Side-chain replacements in a nanobody against a ricin B lectin domain protein

The target was a ricin B lectin domain-containing protein from Cordycipitaceae.

Target sequence: MSFPDGQFIIRNRENGRVLDDKDSSPDAGNPIIDYNYKPSNNDNQRWTCQDRRLVNVRSNLYLTFKNLQPESTATQEGYCGDGQQFQYDPNMGTISLVNHNDRVVGAWDQDVKIVTPDPGDPARRWDIQRV

Starting nanobody, numbered sequentially rather than by an antibody scheme: QVQLQESGGGLVQPGGSLRLSCAASGFDFDDAVLSWVRQAPGEGREWVSGIFLIDGFTDYADSVKGRFTIARDNVKNTLYLLMDSLKSDDTAVYYCAKTPAGGKYRSVSSVDSWGQGTQVTVSS

Modelled complex:
């Protein structure tokens, strides 16, 4: 199954932090981090899915891995071809790159990274919550 | 100061039900996850369920999913664990535990406060 329609948050199964446009920046190149959920003023923590791309509500920019080497970190960017299309497995909780099933999203110490799969590691697993 | 006090444990038959309570106070609720953690005889502590106090998000260990329900009464500052379809391997001391927001909530490694525990025994 893919991402839901409408707006949602993306919560890490290890620590409960959510994907976050750092400091609510409108700018391309800005880091996407994991940060504690905010109950208000949280448009930088809300996402929509368009053509399998995750769009930040605050910035209207795409979750992106410009470098697919493991441990590379996420930014938000304007539309580009590679490193921006994702699929979600709700049973496993994995968010993987389309056409790169050996690349999944994980988070550690506010760093959101593309990494290789590890099914036993909740830092690589996410819950999607409609808002 | 953080206060966590469990109650409601006891002896119950297999297939039975029990409700545990935890009176919780003395911390910033927006920055806390409250959890139930259990310890069977001779075993380590096992995370059972948690609730994020900031938005009410709940989560469960696979071993209890569908049988246990975590809930909270914000007026009374009380955490509950409703335990249905109890089995003998649910026998344990059950602890109320607090983890700061952003800590590892599905384990015990980030727990910063513990209650004293309440015994649940499932036996015929």
């Amino acid at each position: 199954m893919s991402f839901p329609d409408g707006q949602f948050i993306i919560r890490n199964r290890e620590n409960g932090r959510v994907l976050d446009d750092k400091d609510s920046s409108p700018d391309a190149g800005n880091p996407i981090i994991d940060y504690n959920y905010k109950p208000s003023n949280n448009d930088n923590q809300r996402w929509t899915c368009q053509d399998r791309r995750l769009v930040n509500v605050r910035s209207n920019l795409y979750l992106t891995f410009k470098n697919l080497q493991p441990e590379s970190t996420a930014t938000q960017e304007g539309y580009c071809g590679d490193g921006q299309q994702f699929q979600y497995d709700p049973n496993m909780g994995t968010i993987s790159l389309v056409n790169h099933n050996d690349r999944v999203v994980g988070a550690w110490d506010q760093d959101v990274k593309i990494v290789t799969p590890d099914p036993g590691d909740p830092a690589r697993r996410w819950d999607i919550q409609r808002v | 100061q953080v206060q966590l006090q469990e109650s409601g444990g006891g002896l119950v038959q297999p297939g039975g039900s029990l409700r545990l309570s935890c009176a919780a106070s003395g911390f910033d609720f927006d920055d806390a996850v409250l959890s139930w953690v259990r310890q069977a005889p001779g075993e380590g502590r096992e995370w059972v369920s948690g609730i994020f106090l900031i938005d009410g998000f709940t989560d469960y260990a696979d071993s209890v999913k569908g049988r246990f329900t975590i809930a909270r009464d914000n007026v009374k500052n009380t955490l509950y664990l409703l335990m249905d379809s109890l089995k003998s391997d649910d026998t344990a001391v059950y602890y109320c535990a607090k983890t700061p927001a952003g800590g590892k909530y599905r384990s015990v490694s980030s727990v910063d406060s513990w209650g004293q525990g309440t015994q649940v025994t499932v036996s015929s």

All structures and outcomes here were predictions about the interface, and none was checked by experiment.

The first design carried F57Y in the binder's CDR2 and scored level with the start. F57 had rested against target R11, D127 and Q129. Tyrosine kept the ring against R11 and Q129, and its hydroxyl made a hydrogen bond to D127. Elsewhere, binder K104 gained a salt bridge to target E14 and binder D59 no longer sat near the like charge of D127, but binder Y105 lost its backbone hydrogen bond to E14. These changes may have cancelled out, and the starting sequence was retained.

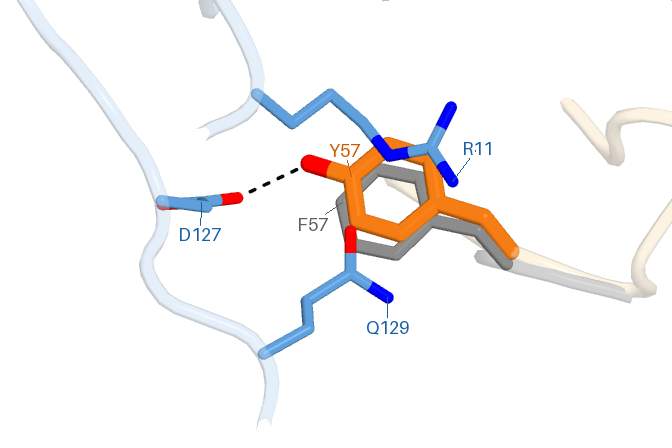
F57Y beside target R11, D127 and Q129, with the old side chain in gray, the new one in orange and target residues in blue. Only one of the repeated predictions is pictured each time, with dashes for its possible hydrogen bonds; the discussion ignores those that don't recur across predictions.

K104R, in CDR3, scored below the start. Lysine had lain against target E14, and arginine kept that contact while adding a salt bridge. Pairing opposite charges would ordinarily be expected to help, so the contacts did not explain the drop.

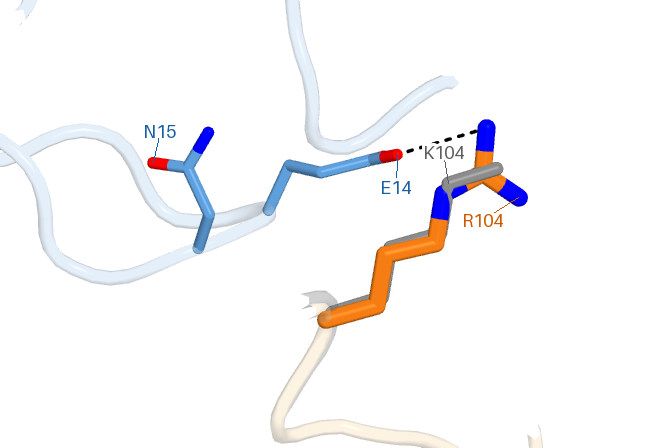
K104R with target E14 and N15.

With D55M+Y105E, the design scored far below the start and could not be placed reliably on the target. Binder D55 in CDR2 had formed a salt bridge with target R11 and touched Y37, while binder Y105 in CDR3 had lain along target R13 through G16. Methionine removed the charge facing R11, and glutamate put an acid in place of a ring near the acidic E14. Either could have been responsible.

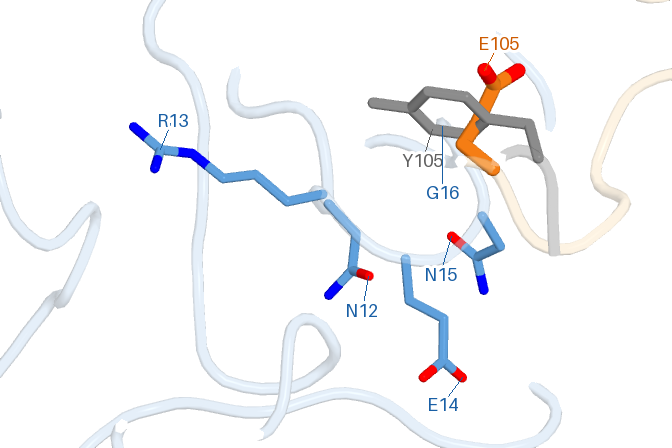
Y105E laid onto the earlier design's pose, with target N12 through G16.

The CDR3 pair G102D+Y105R also scored far below the start, leaving the binder's position uncertain. G102 had only grazed target N15, R17 and N36. Aspartate near R17 and arginine near E14 looked complementary in charge, but they cost a flexible glycine and an aromatic ring, whose effects could not be separated.

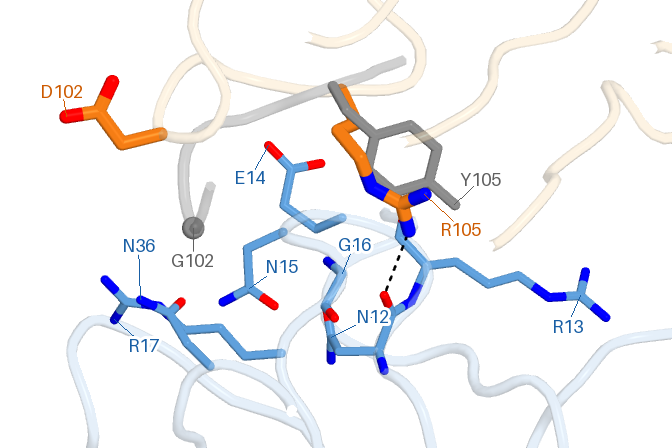
G102D+Y105R with target N12 through R17 and N36.

D55I alone put the design far below the start, and no dependable complex emerged. Isoleucine could in principle have packed against target Y37, but it could not replace the salt bridge to R11. This suggested that the binder relied on the carboxylate of D55.

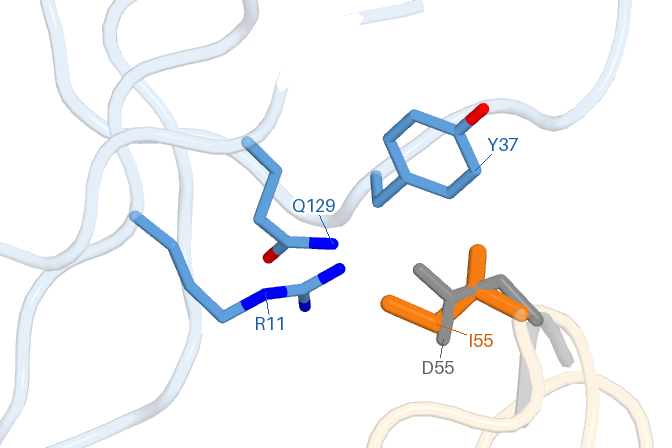
D55I laid onto the earlier design's pose, with target R11, Y37 and Q129.

G103Y in CDR3 scored about even with the start and was not kept. Like glycine, tyrosine only brushed target E14 and N15. The backbone of binder G102 gained a hydrogen bond to target R17, binder K104 formed a salt bridge with E14, and binder D59 was no longer close to target D127. These favorable-looking changes brought no clear advantage.

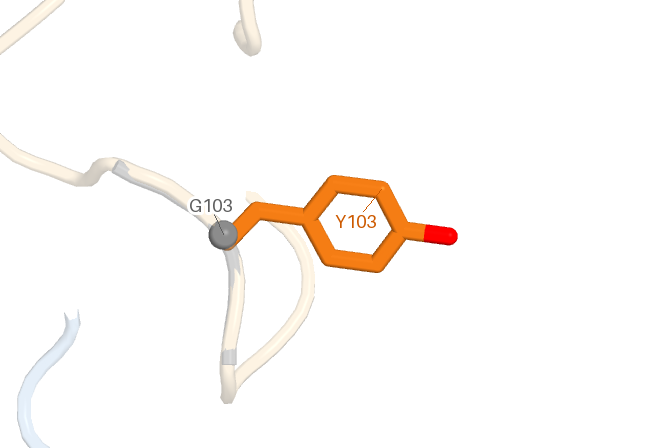
G103Y, with no target residue near enough to be drawn.

Y105N+R106W, both in CDR3, fell far below the start, with no trustworthy placement of the binder. Asparagine offered much less surface than tyrosine to the target loop at R13 to N15. Tryptophan added bulk where binder R106 had made only glancing contact with R13 and E14. Neither replacement could be blamed alone.

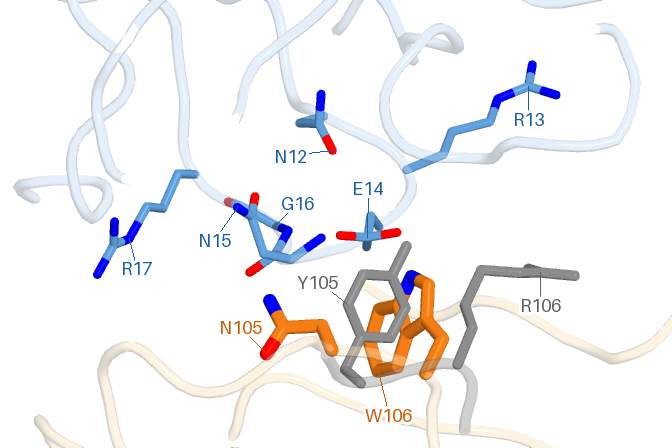
Y105N+R106W laid onto the earlier design's pose, with target N12 through R17.

The single replacement Y105L scored far below the start, and the docking was again unresolved. Y105 had covered target R13 through G16 and joined its backbone to that of E14 by a hydrogen bond. Leucine was hydrophobic but lacked the broad, flat ring, so shape probably mattered at this position.

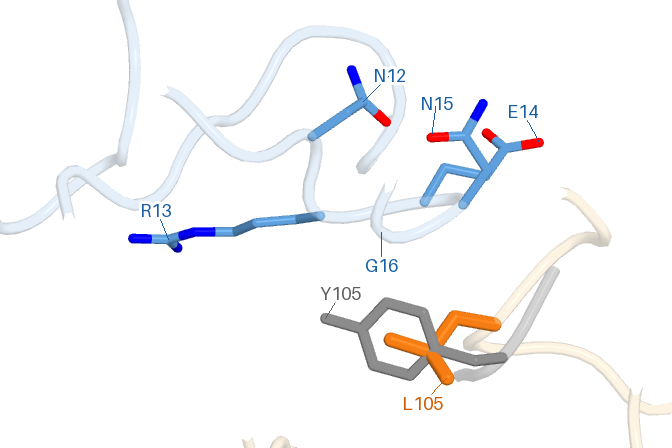
Y105L with target N12 through G16.

Next came F57L+G102P, which scored far below the start and gave no convincing arrangement of the chains. Leucine removed the ring lying against target R11, D127 and Q129. Proline restricted the CDR3 backbone near target N15, R17 and N36. Lost packing, an altered loop or both could have accounted for the result.

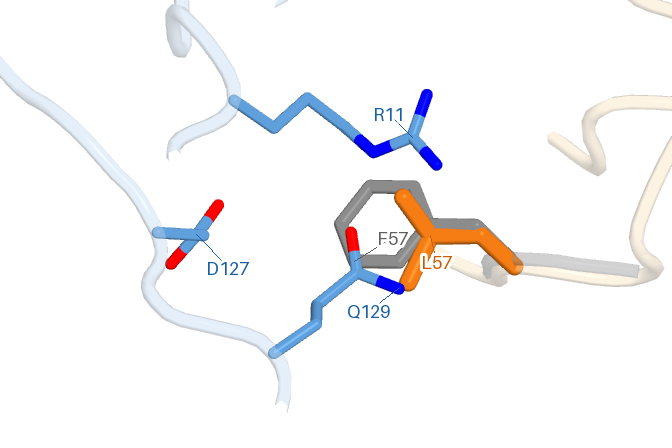
F57L laid onto the earlier design's pose, with target R11, D127 and Q129.

F57Y+G102V likewise scored far below the start. Binder Y57 kept the ring's contacts and hydrogen-bonded to target D127, while V102 skimmed target R17 and N36 but no longer N15. Binder K104 gained its salt bridge to E14, although binder K65 came near the like charge of target R13. Because F57Y alone had been neutral, valine was the likely cause, perhaps because its branched side chain suited the loop less well than glycine.

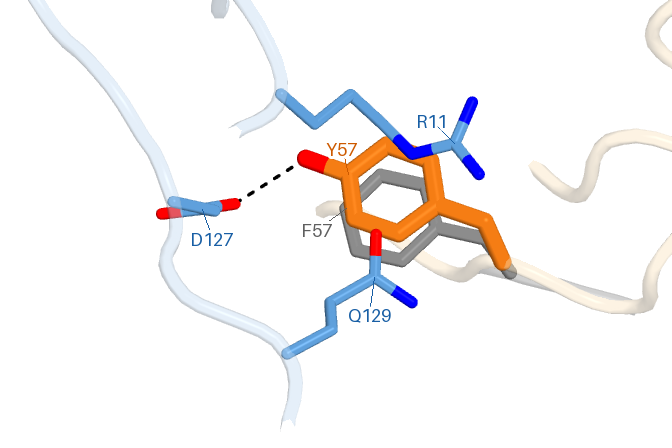
F57Y with target R11, D127 and Q129.

F57Y+Y105W scored above the start and became the best design so far. Y57 again added a hydrogen bond to target D127. Where Y105 had spread over target R13 through G16, W105 hydrogen-bonded to the backbone of R13 and E14 and leaned on N15. Binder R106 also gained a hydrogen bond to the R13 backbone, and binder D59 no longer sat near D127. Since F57Y alone had made no difference, the gain probably came from tryptophan, a larger aromatic with its own hydrogen-bond donor, though it may have needed Y57. Both replacements were carried forward.

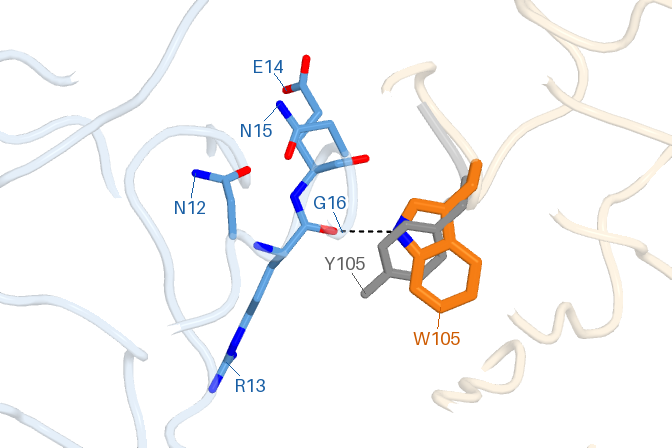
Y105W with target N12 through G16.

Added to that design, D55F+G102K scored far below it, and the binder found no well-defined position. Phenylalanine removed the charge that had paired with target R11, and lysine brought a positive charge near target R17. Either could have hurt, in keeping with earlier results at these positions.

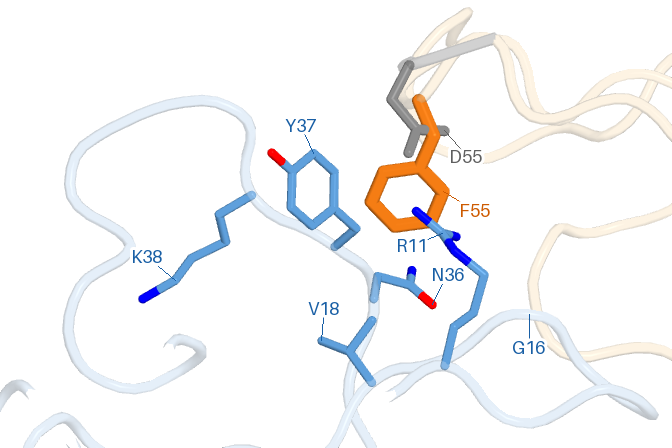
D55F laid onto the earlier design's pose, with target R11, G16, V18, N36, Y37 and K38.

The CDR2 pair F52Y+Y57G landed far below the best design so far, without a reliable model of the complex. Binder F52 had sat against target G16, where an added hydroxyl might have lacked room. Glycine at 57 gave up the packing on target R11, D127 and Q129 as well as the hydrogen bond to D127. The share of each replacement remained unknown.

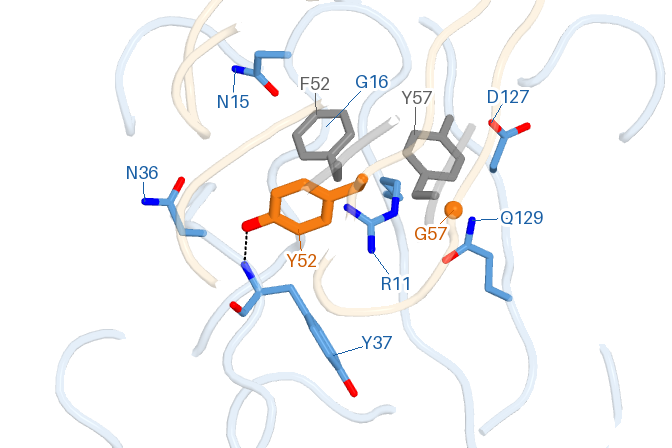
F52Y+Y57G with target R11, N15, G16, N36, Y37, D127 and Q129.

V33Y+G102D scored far below the best design so far, and its orientation on the target was uncertain. Binder V33 in CDR1 had made no consistent target contact, so tyrosine might have disturbed the nanobody's own loops. Aspartate again replaced the glycine near target R17, which added to the suspicion about position 102 without isolating it.

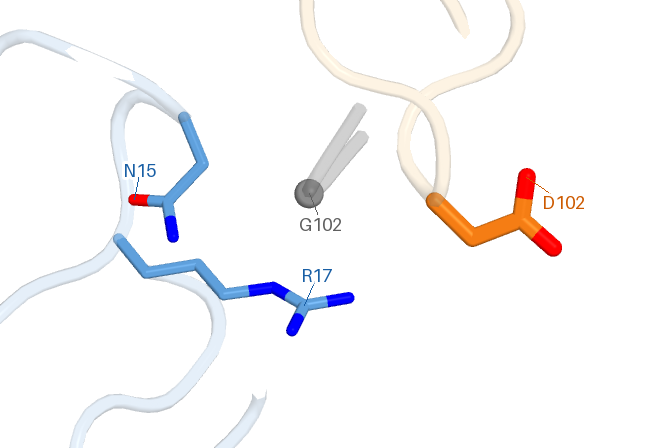
G102D with target N15 and R17.

On its own, W105L dropped far below the best design so far and yielded no credible docking. Tryptophan had touched target N15 and hydrogen-bonded to the backbone of R13 and E14, whereas the leucine side chain had neither a ring nor a donor. Leucine had now fared poorly in place of both tyrosine and tryptophan, pointing to a need for an aromatic residue.

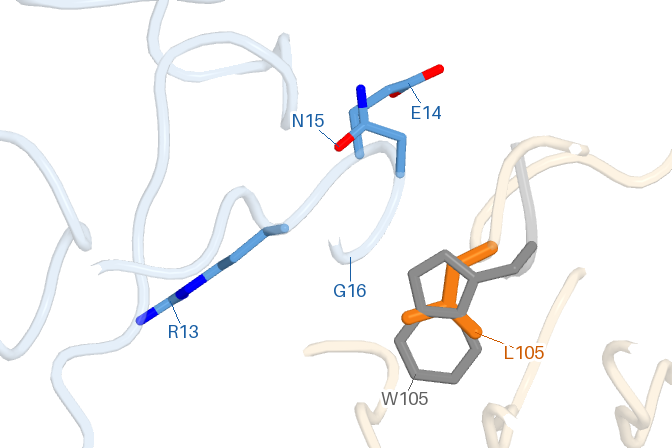
W105L with target R13 through G16.

For D55S+Y57K, the score was far below the best design so far, and the binder could not be located with confidence. Serine lacked the charge for the salt bridge to target R11. Lysine might have paired with target D127, but it removed a ring and put a positive charge beside R11. Together they plausibly left that arginine in much poorer surroundings.

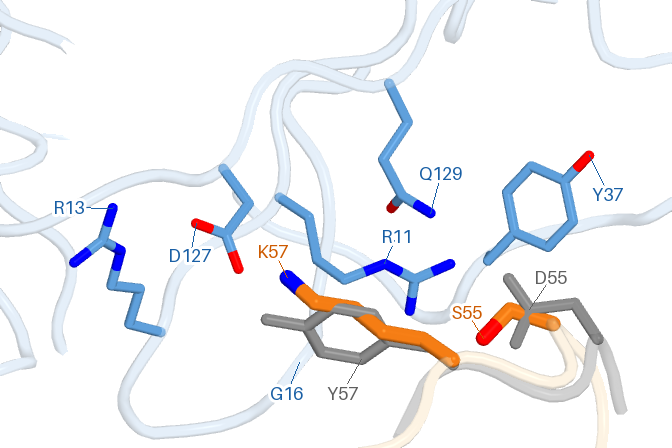
D55S+Y57K laid onto the earlier design's pose, with target R11, R13, G16, Y37, D127 and Q129.

G103Y, now made alongside Y57 and W105, scored above the best design so far and was kept. Position 103 still made only faint contact with target E14 and N15, but the backbone of binder G102 gained a hydrogen bond to target R17. Tyrosine may have acted indirectly by limiting the shapes open to CDR3. The same bond had appeared without benefit when G103Y was made in the starting sequence, so the replacement's value apparently depended on the rest of the binder.

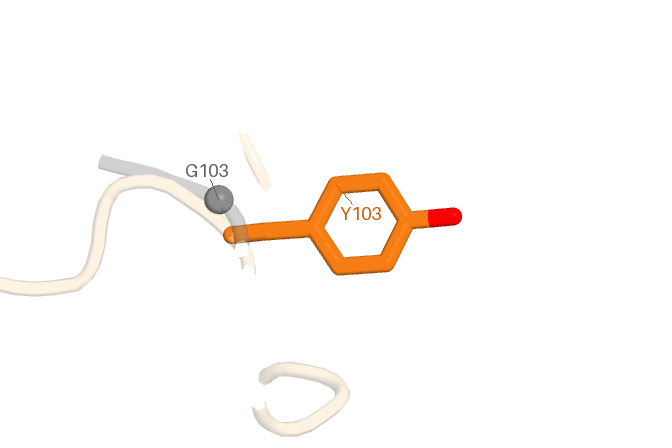
G103Y, with no target residue within drawing distance.

K104Y scored far below this new best design. Binder K104 had both packed against target E14 and formed a salt bridge with it. Tyrosine kept only the packing, and the hydrogen bond from binder G102 to target R17 also vanished. Lost charge may have contributed, but arginine had also scored below lysine, so lysine's size or flexibility probably mattered too.

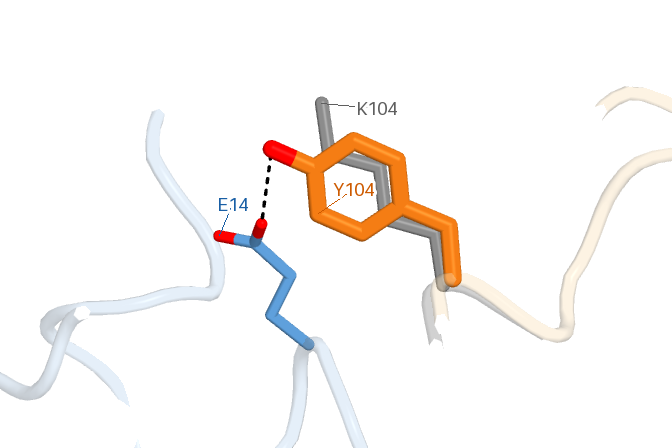
K104Y with target E14.

The best design overall was F57Y+G103Y+Y105W, which scored above the start and had a confidently predicted interface.

Final sequence: QVQLQESGGGLVQPGGSLRLSCAASGFDFDDAVLSWVRQAPGEGREWVSGIFLIDGYTDYADSVKGRFTIARDNVKNTLYLLMDSLKSDDTAVYYCAKTPAGYKWRSVSSVDSWGQGTQVTVSS

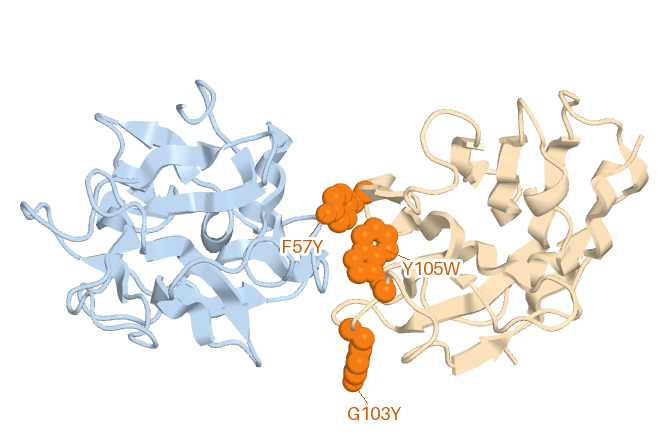
The whole final complex, with the target in pale blue, the binder in pale orange and the side chains of F57Y+G103Y+Y105W as orange spheres.

The predictions favored a binder that surrounded target R11 with CDR2 and held the loop at R13 to N15 with CDR3. In CDR2, that meant aspartate at 55 to pair with R11 and an aromatic ring at 57 to lie against it, with tyrosine also reaching D127. Binder F52 and I54 supplied packing against target G16, Y37 and P39, though neither was varied alone.

In CDR3, the predictions favored a large aromatic at 105, preferably tryptophan alongside Y57, and lysine at 104 facing target E14. Glycine at 102 offered its backbone to target R17, binder R106 engaged target R13, and tyrosine at 103 helped once Y57 and W105 were present. They argued against removing the charge at 55, exchanging the ring at 105 for a nonaromatic side chain, or replacing K104 with arginine or tyrosine. Losing the ring at 57 or the glycine at 102 also appeared unfavorable, although that evidence came only from paired replacements.